The starting design is a nanobody modelled against a MIP18 family-like domain-containing protein. It lies across two of the target's helices and the loop that follows the second, using all three CDRs and part of its framework. Every structure and binding outcome here is computed rather than measured.

Target: MNENERIKKEVISVLRQIYDPEIPVSVYDLGFIYDVAVENGNVKIAMTLTVPGCPLHQMITKQVEQGVRAIGGVKDVEVALTFDPPWTPDRITEEGKKLLRSYGYRI

Starting nanobody: QVQLVESGGALVQPGGSLRLSCAASGFTVRNSTIRWYRQAPGKEREWVAGIAAGIDLKSYEDSVEGRFTISRDDARNTVYLQMNSLKPEDTAVYYCTKFDYGRGGYPGDGYWGQGTQVTVSS

Backbone model:
């Protein structure tokens, strides 16, 4: 596994530890992560949240930045919030769907 | 002046446990990204674990996940690495680092301690 692949895998592991403030499922398993790009220790993450302008989104993006900085080999982190394309439930991972069903959500 | 001092390294048998300490001065560990690395003889340094600045988010290299735990004691300004189920391949000098974007922006270019030797052998 090359260094970029290792860092990307560790980034996904961090993203699975960061939870939506209202739904006890990670931002990764809720399908909020649109892209993770790693080049020479520079990590760029495109992600969404369901409510534009919510003050909680800055808290979530800061958690992403700080968590990713703890990964060895990471030099810089950029988190870009986007709402295009709009999020849809089809983006929820199979693990996310399993968790949501266990909490009683109709998915 | 920023300083990091590792301690707690020892000779242990396979399956044993150790807790390493990274005592910091000149900065606050709570507000800093702290990473542990290790270097075995003849090998490159490899990342082991990290803890995020300002929040209790932790990351581990695959081979140590489930066996090692990084933690922070703000009152003692110290970061710990609890190492359980030690294996011979964990033998290395262990270093803690303070990551600092402003000092070149490259991992490993921050502030480093002198290291502490961990040896796991039967």
């Amino acid at each position: 596994m090359n260094e970029n692949e290792r860092i990307k895998k560790e980034v996904i592991s961090v993203l699975r530890q960061i939870y939506d403030p209202e739904i006890p499922v990670s931002v990764y398993d809720l399908g909020f992560i649109y892209d993770v790009a790693v080049e020479n220790g520079n990590v760029k993450i495109a992600m969404t949240l369901t409510v534009p302008g919510c003050p909680l989104h800055q808290m979530i993006t800061k958690q992403v930045e700080q968590g990713v900085r703890a990964i060895g080999g990471v030099k810089d982190v950029e988190v870009a919030l986007t709402f295009d394309p709009p999020w849809t439930p089809d983006r929820i991972t199979e693990e996310g769907k399993k968790l949501l069903r266990s909490y009683g959500y109709r998915i | 002046q920023v300083q990091l001092v590792e301690s707690g390294g020892a000779l242990v048998q396979p399956g044993g446990s150790l807790r390493l300490s990274c005592a910091a001065s000149g900065f606050t560990v709570r507000n800093s990204t702290i990473r542990w690395y290790r270097q075995a003889p003849g090998k490159e340094r490899e990342w082991v674990a990290g803890i995020a600045a300002g929040i209790d988010l932790k990351s581990y290299e695959d081979s140590v996940e489930g066996r090692f735990t990084i933690s922070r004691d703000d009152a003692r300004n110290t970061v710990y690495l609890q190492m359980n189920s030690l294996k011979p391949e964990d033998t290395a000098v262990y270093y803690c680092t303070k990551f600092d974007y402003g000092r070149g922006g490259y991992p490993g270019d921050g502030y480093w301690g002198q290291g502490t030797q961990v040896t796991v052998s039967s």

Numbering runs sequentially along each chain, with no antibody scheme. The binder's R35 hydrogen-bonds to the backbone of target R69, I71 and V74, while its W47 rests against target E10, I71 and G72. CDR2 covers the helices, CDR3 reaches target K75, and binder D62 forms a salt bridge with target K9. Each round edits the template, meaning the best design so far.

Q: Briefly, what does T33→I do to binding?

A: It impairs predicted binding severely. The binder's T33, in CDR1, sits against target R69 and A70 at the end of a helix. With isoleucine, no reliable complex emerges. The extra bulk or the missing hydroxyl may be responsible.

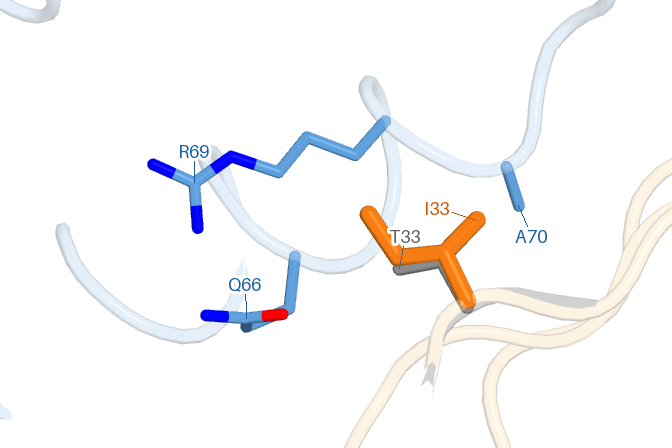
T33→I laid onto the template's pose, with the old side chain in gray, the new one in orange, and target Q66, R69 and A70 in blue. Each close-up shows one of several predicted models, with close polar atoms joined by dashes; the text counts only contacts that most of the models share.

Q: Does A53→Y make this a weaker binder?

A: Yes, far weaker in the prediction. The binder's A53, in CDR2, only grazes target Q66, and the tyrosine variant finds no convincing placement. There may be too little room beside the helix for a ring.

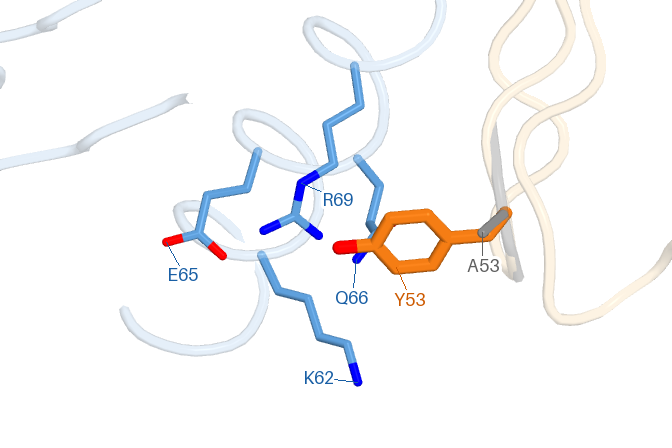
A53→Y overlaid on the template's pose, near target K62, E65, Q66 and R69.

Q: Is Y106→E together with P107→F worth it?

A: Probably not, as binding is predicted to fall sharply. In the binder's CDR3, Y106 brushes target K75 and P107 lies against target G73 and K75. A glutamate near a lysine sounds attractive, but the variant has no dependable pose, and neither edit can be blamed alone.

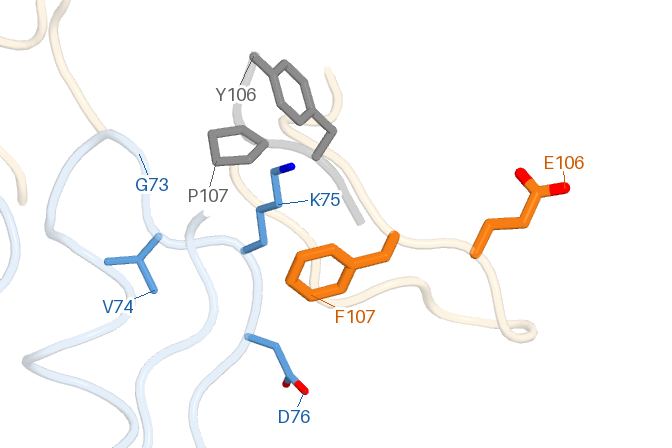
Y106→E and P107→F on the template's pose, beside target G73, V74, K75 and D76.

Q: What is the effect of I55→L on binding?

A: Essentially none is predicted, so the template stays. The binder's I55, in CDR2, touches target Q63, and leucine reaches Q66 as well. An added contact does not necessarily make a better design.

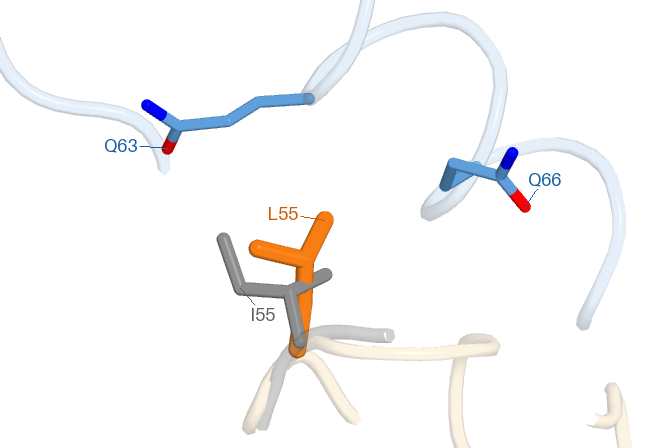
I55→L beside target Q63 and Q66.

Q: Would T33→P with G105→N weaken binding?

A: Yes, the predicted loss is large. Binder T33 contacts target R69 and A70, whereas G105, in CDR3, has no regular partner. The variant cannot be placed with confidence. Adding proline and removing glycine both restrict the backbone, so either edit could distort its loop.

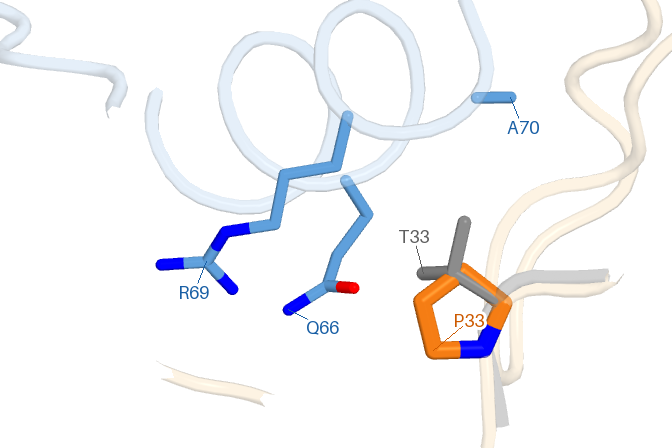
T33→P superimposed on the template's pose, with target Q66, R69 and A70.

Q: How about A53→S, is that worthwhile?

A: Probably not, since a steep drop in binding is expected. Serine adds just a hydroxyl where the binder's alanine skims target Q66, yet the pose becomes uncertain. That faint contact doesn't explain the result, though the tyrosine and serine variants together suggest little tolerance for anything larger or more polar.

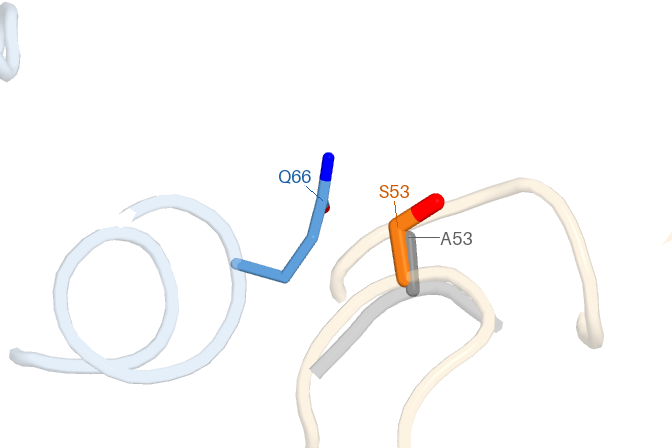
A53→S on the template's pose, next to target Q66.

Q: In short, S59→Y and binding?

A: Predicted binding is much worse. The binder's S59, in CDR2, lightly touches target V14, G67 and I71, where the two helices meet. Tyrosine yields no trustworthy complex, plausibly because its ring cannot fit there.

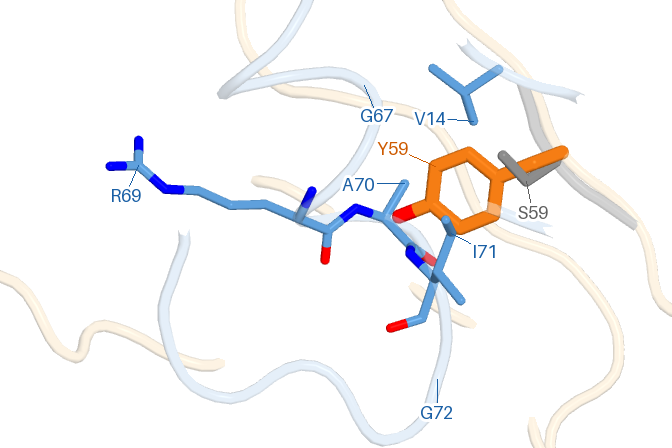
S59→Y overlaid on the template's pose, among target V14, G67, A70 and I71.

Q: Is the nanobody a weaker binder with Y106→F?

A: Yes, by a wide margin as modelled. The edit removes only the hydroxyl from a CDR3 residue that scarcely meets target K75, but no clear pose remains. The contacts offer no explanation for so large an effect.

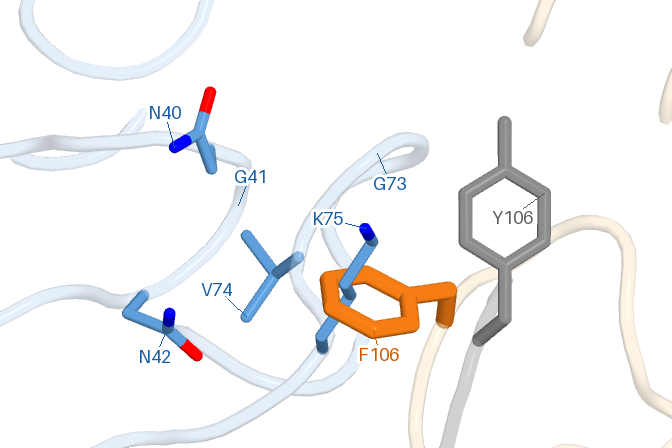
Y106→F on the template's pose, near target N40, G41, N42, G73 and K75.

Q: Would I51→V plus S59→T pay off?

A: Probably not, with binding predicted to fall a long way. Both CDR2 residues make only glancing contact, I51 with target A70 and S59 with target V14, G67 and I71. Conservative as the edits look, together they leave the binder without a reliable placement, and their effects cannot be separated.

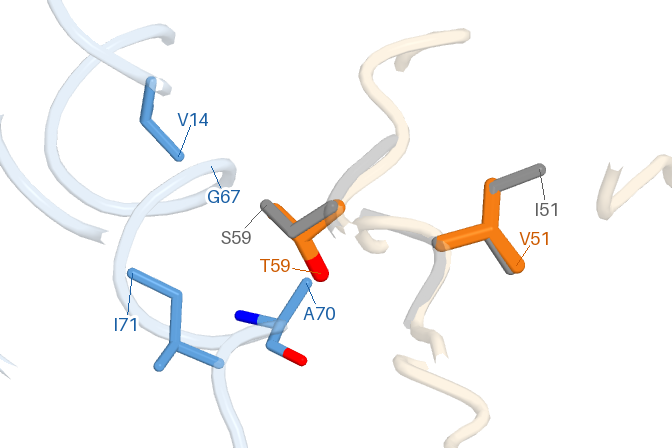
I51→V and S59→T with target V14, G67, A70 and I71.

Q: What do R35→D and L57→W do to binding?

A: They greatly impair it in the prediction, and no credible pose survives. Aspartate cannot donate the hydrogen bonds that binder R35 gives the target backbone. Tryptophan may also crowd the spot where binder L57 meets target Q17, I18, Q63 and G67. Either could be enough.

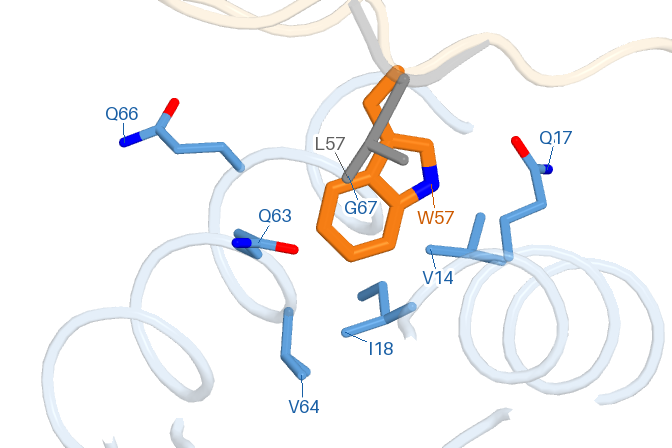
L57→W laid onto the template's pose, among target V14, Q17, I18, Q63 and G67.

Q: Does Y106→G make this a weaker binder?

A: No, it is predicted to be stronger, and this variant becomes the template. Binder Y106 barely reached target K75, glycine makes no lasting contact, and neighbouring P107 loses its packing against K75 too. The contacts therefore don't explain the gain. Perhaps glycine lets CDR3 adopt a shape that other residues resist.

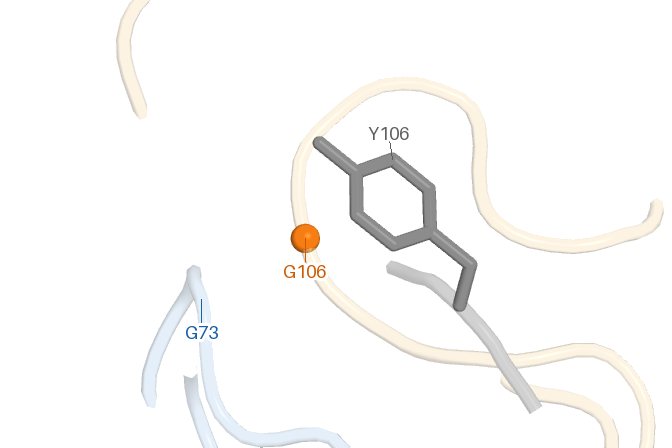
Y106→G near target G73, with the old binder laid onto the new pose.

Q: Is L57→V with P107→S worth making?

A: Probably, yes. A gain in binding is predicted, and both edits join the template. In CDR2, valine keeps leucine's contacts with target Q17 and G67 and trades I18 for V14, which may be a snugger nonpolar fit. In CDR3, serine just reaches target V74 and K75, where proline no longer had a steady contact. The credit belongs to the pair.

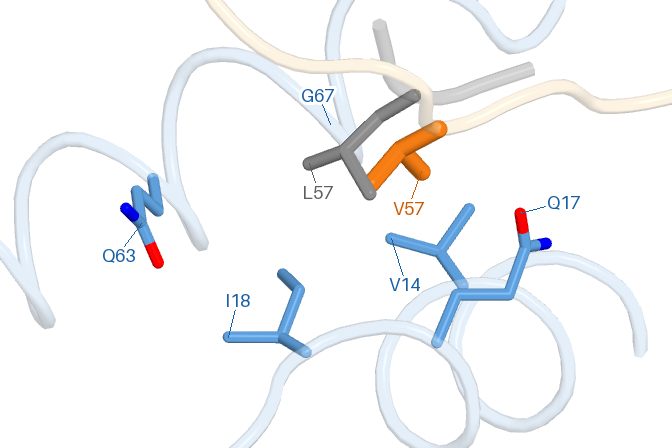
L57→V among target V14, Q17, I18, Q63 and G67.

Q: Briefly, how do R35→W and F99→M affect binding?

A: They badly damage predicted binding, leaving no dependable complex. The binder's F99, in CDR3, had rested on target R69, while its R35 held the backbone of target R69, I71 and V74. Losing that hydrogen-bond network is a likely cause, although this round does not isolate it.

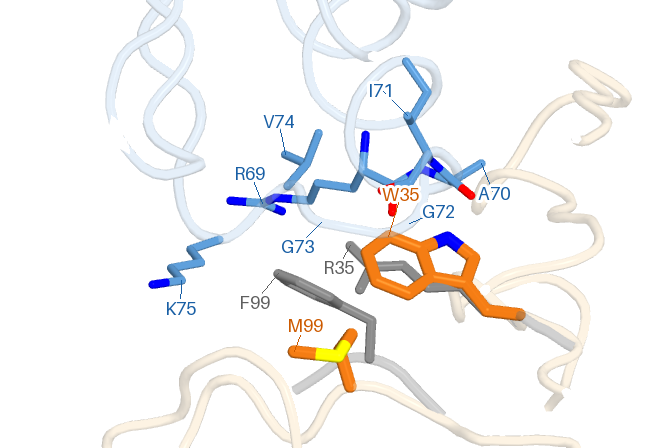
R35→W and F99→M on the template's pose, along target R69 through K75.

Q: Would F99→Y weaken binding?

A: On the contrary, modelled binding strengthens, and the edit is carried forward. Tyrosine keeps the ring against target R69, adds packing on K75 and hydrogen-bonds to that lysine's backbone. Binder Y101 also gains packing on target K75, and binder G105 gains a backbone hydrogen bond to it. The new hydroxyl seems to help gather CDR3 around this residue.

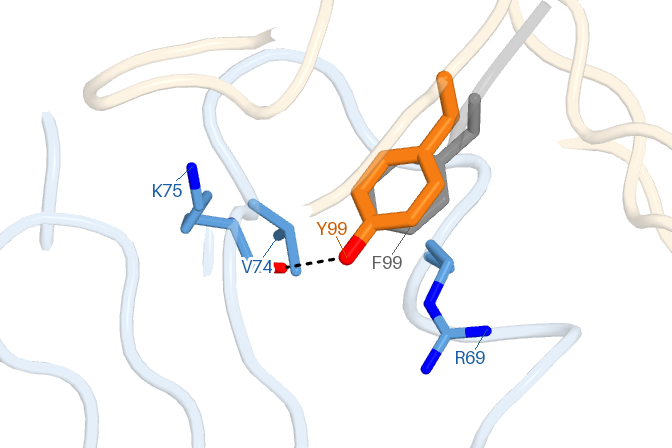
F99→Y beside target R69, V74 and K75.

Q: And R35→L, is it worth it?

A: Probably not, because binding is predicted to plunge. Leucine's side chain cannot hydrogen-bond, and the variant has no convincing pose. This time the binder's arginine is changed alone, which supports the idea that its long reach and hydrogen-bond donors suit the exposed backbone carbonyls where the target helix ends.

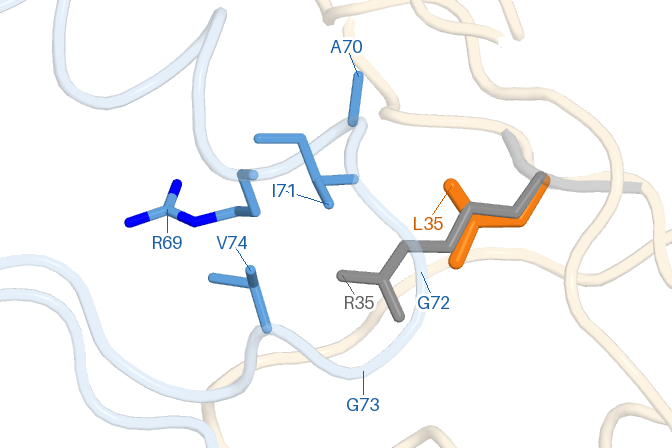
R35→L overlaid on the template's pose, along target R69 through V74.

Q: What does I55→V mean for binding?

A: No real change is expected, and the template keeps isoleucine. Valine still touches target Q63. Elsewhere, binder T33 picks up target A70, while binder S59 loses a hydrogen bond to target E10. Position 55 appears comfortable with several aliphatic shapes.

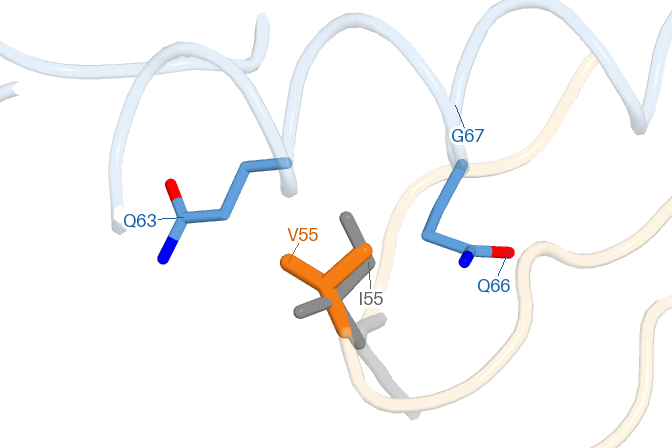
I55→V near target Q63, Q66 and G67.

Q: Is the nanobody a weaker binder with V57→N?

A: Yes, it is predicted to be weaker, so valine stays. Asparagine hydrogen-bonds to target Q17 and still touches G67, but gives up V14. Binder S59 also loses its bond to target E10, although binder T33 and I55 gain contacts with target A70 and Q66, respectively. A polar amide seems a poor trade for nonpolar packing between the helices.

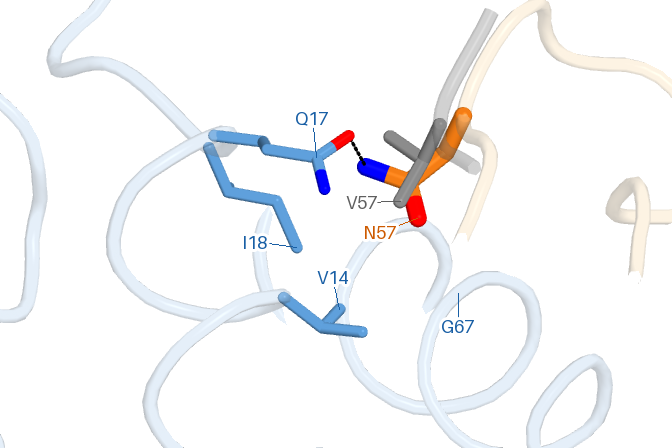
V57→N among target V14, Q17, I18 and G67.

The best design overall carries L57→V, F99→Y, Y106→G and P107→S. Its predicted binding is far better than the starting design's, and its interface is modelled with confidence.

Final nanobody: QVQLVESGGALVQPGGSLRLSCAASGFTVRNSTIRWYRQAPGKEREWVAGIAAGIDVKSYEDSVEGRFTISRDDARNTVYLQMNSLKPEDTAVYYCTKYDYGRGGGSGDGYWGQGTQVTVSS

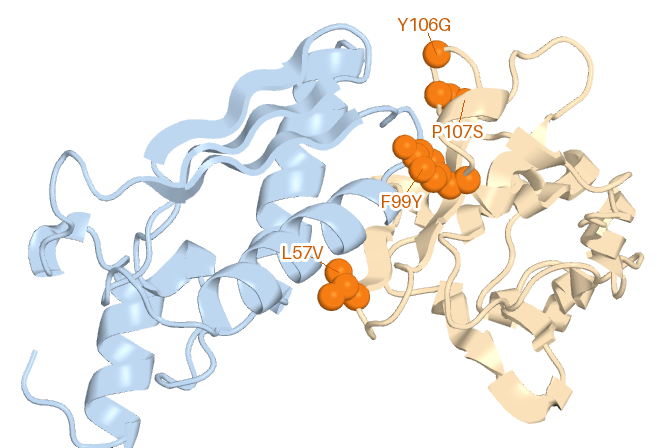
The final complex, with the target in pale blue, the binder in pale orange and the side chains that differ from the start as orange spheres.

The predictions favor a binder that hydrogen-bonds to the target's backbone from R69 to K75. That calls for arginine at binder position 35 and tyrosine at 99, supported by Y101 and G105 around target K75. Glycine is preferred at 106, and serine at 107 does well when paired with valine at 57, a compact nonpolar side chain facing target V14, Q17 and G67. The binder's W47, its K58 backbone and its D62 salt bridge also contribute contacts, though no round tests them.

Elsewhere on the binder, the predictions favor keeping threonine at 33, alanine at 53 and serine at 59, while 55 accepts isoleucine, leucine or valine. They argue against enlarging those three small residues, putting asparagine at 57, keeping an aromatic ring at 106 or replacing R35.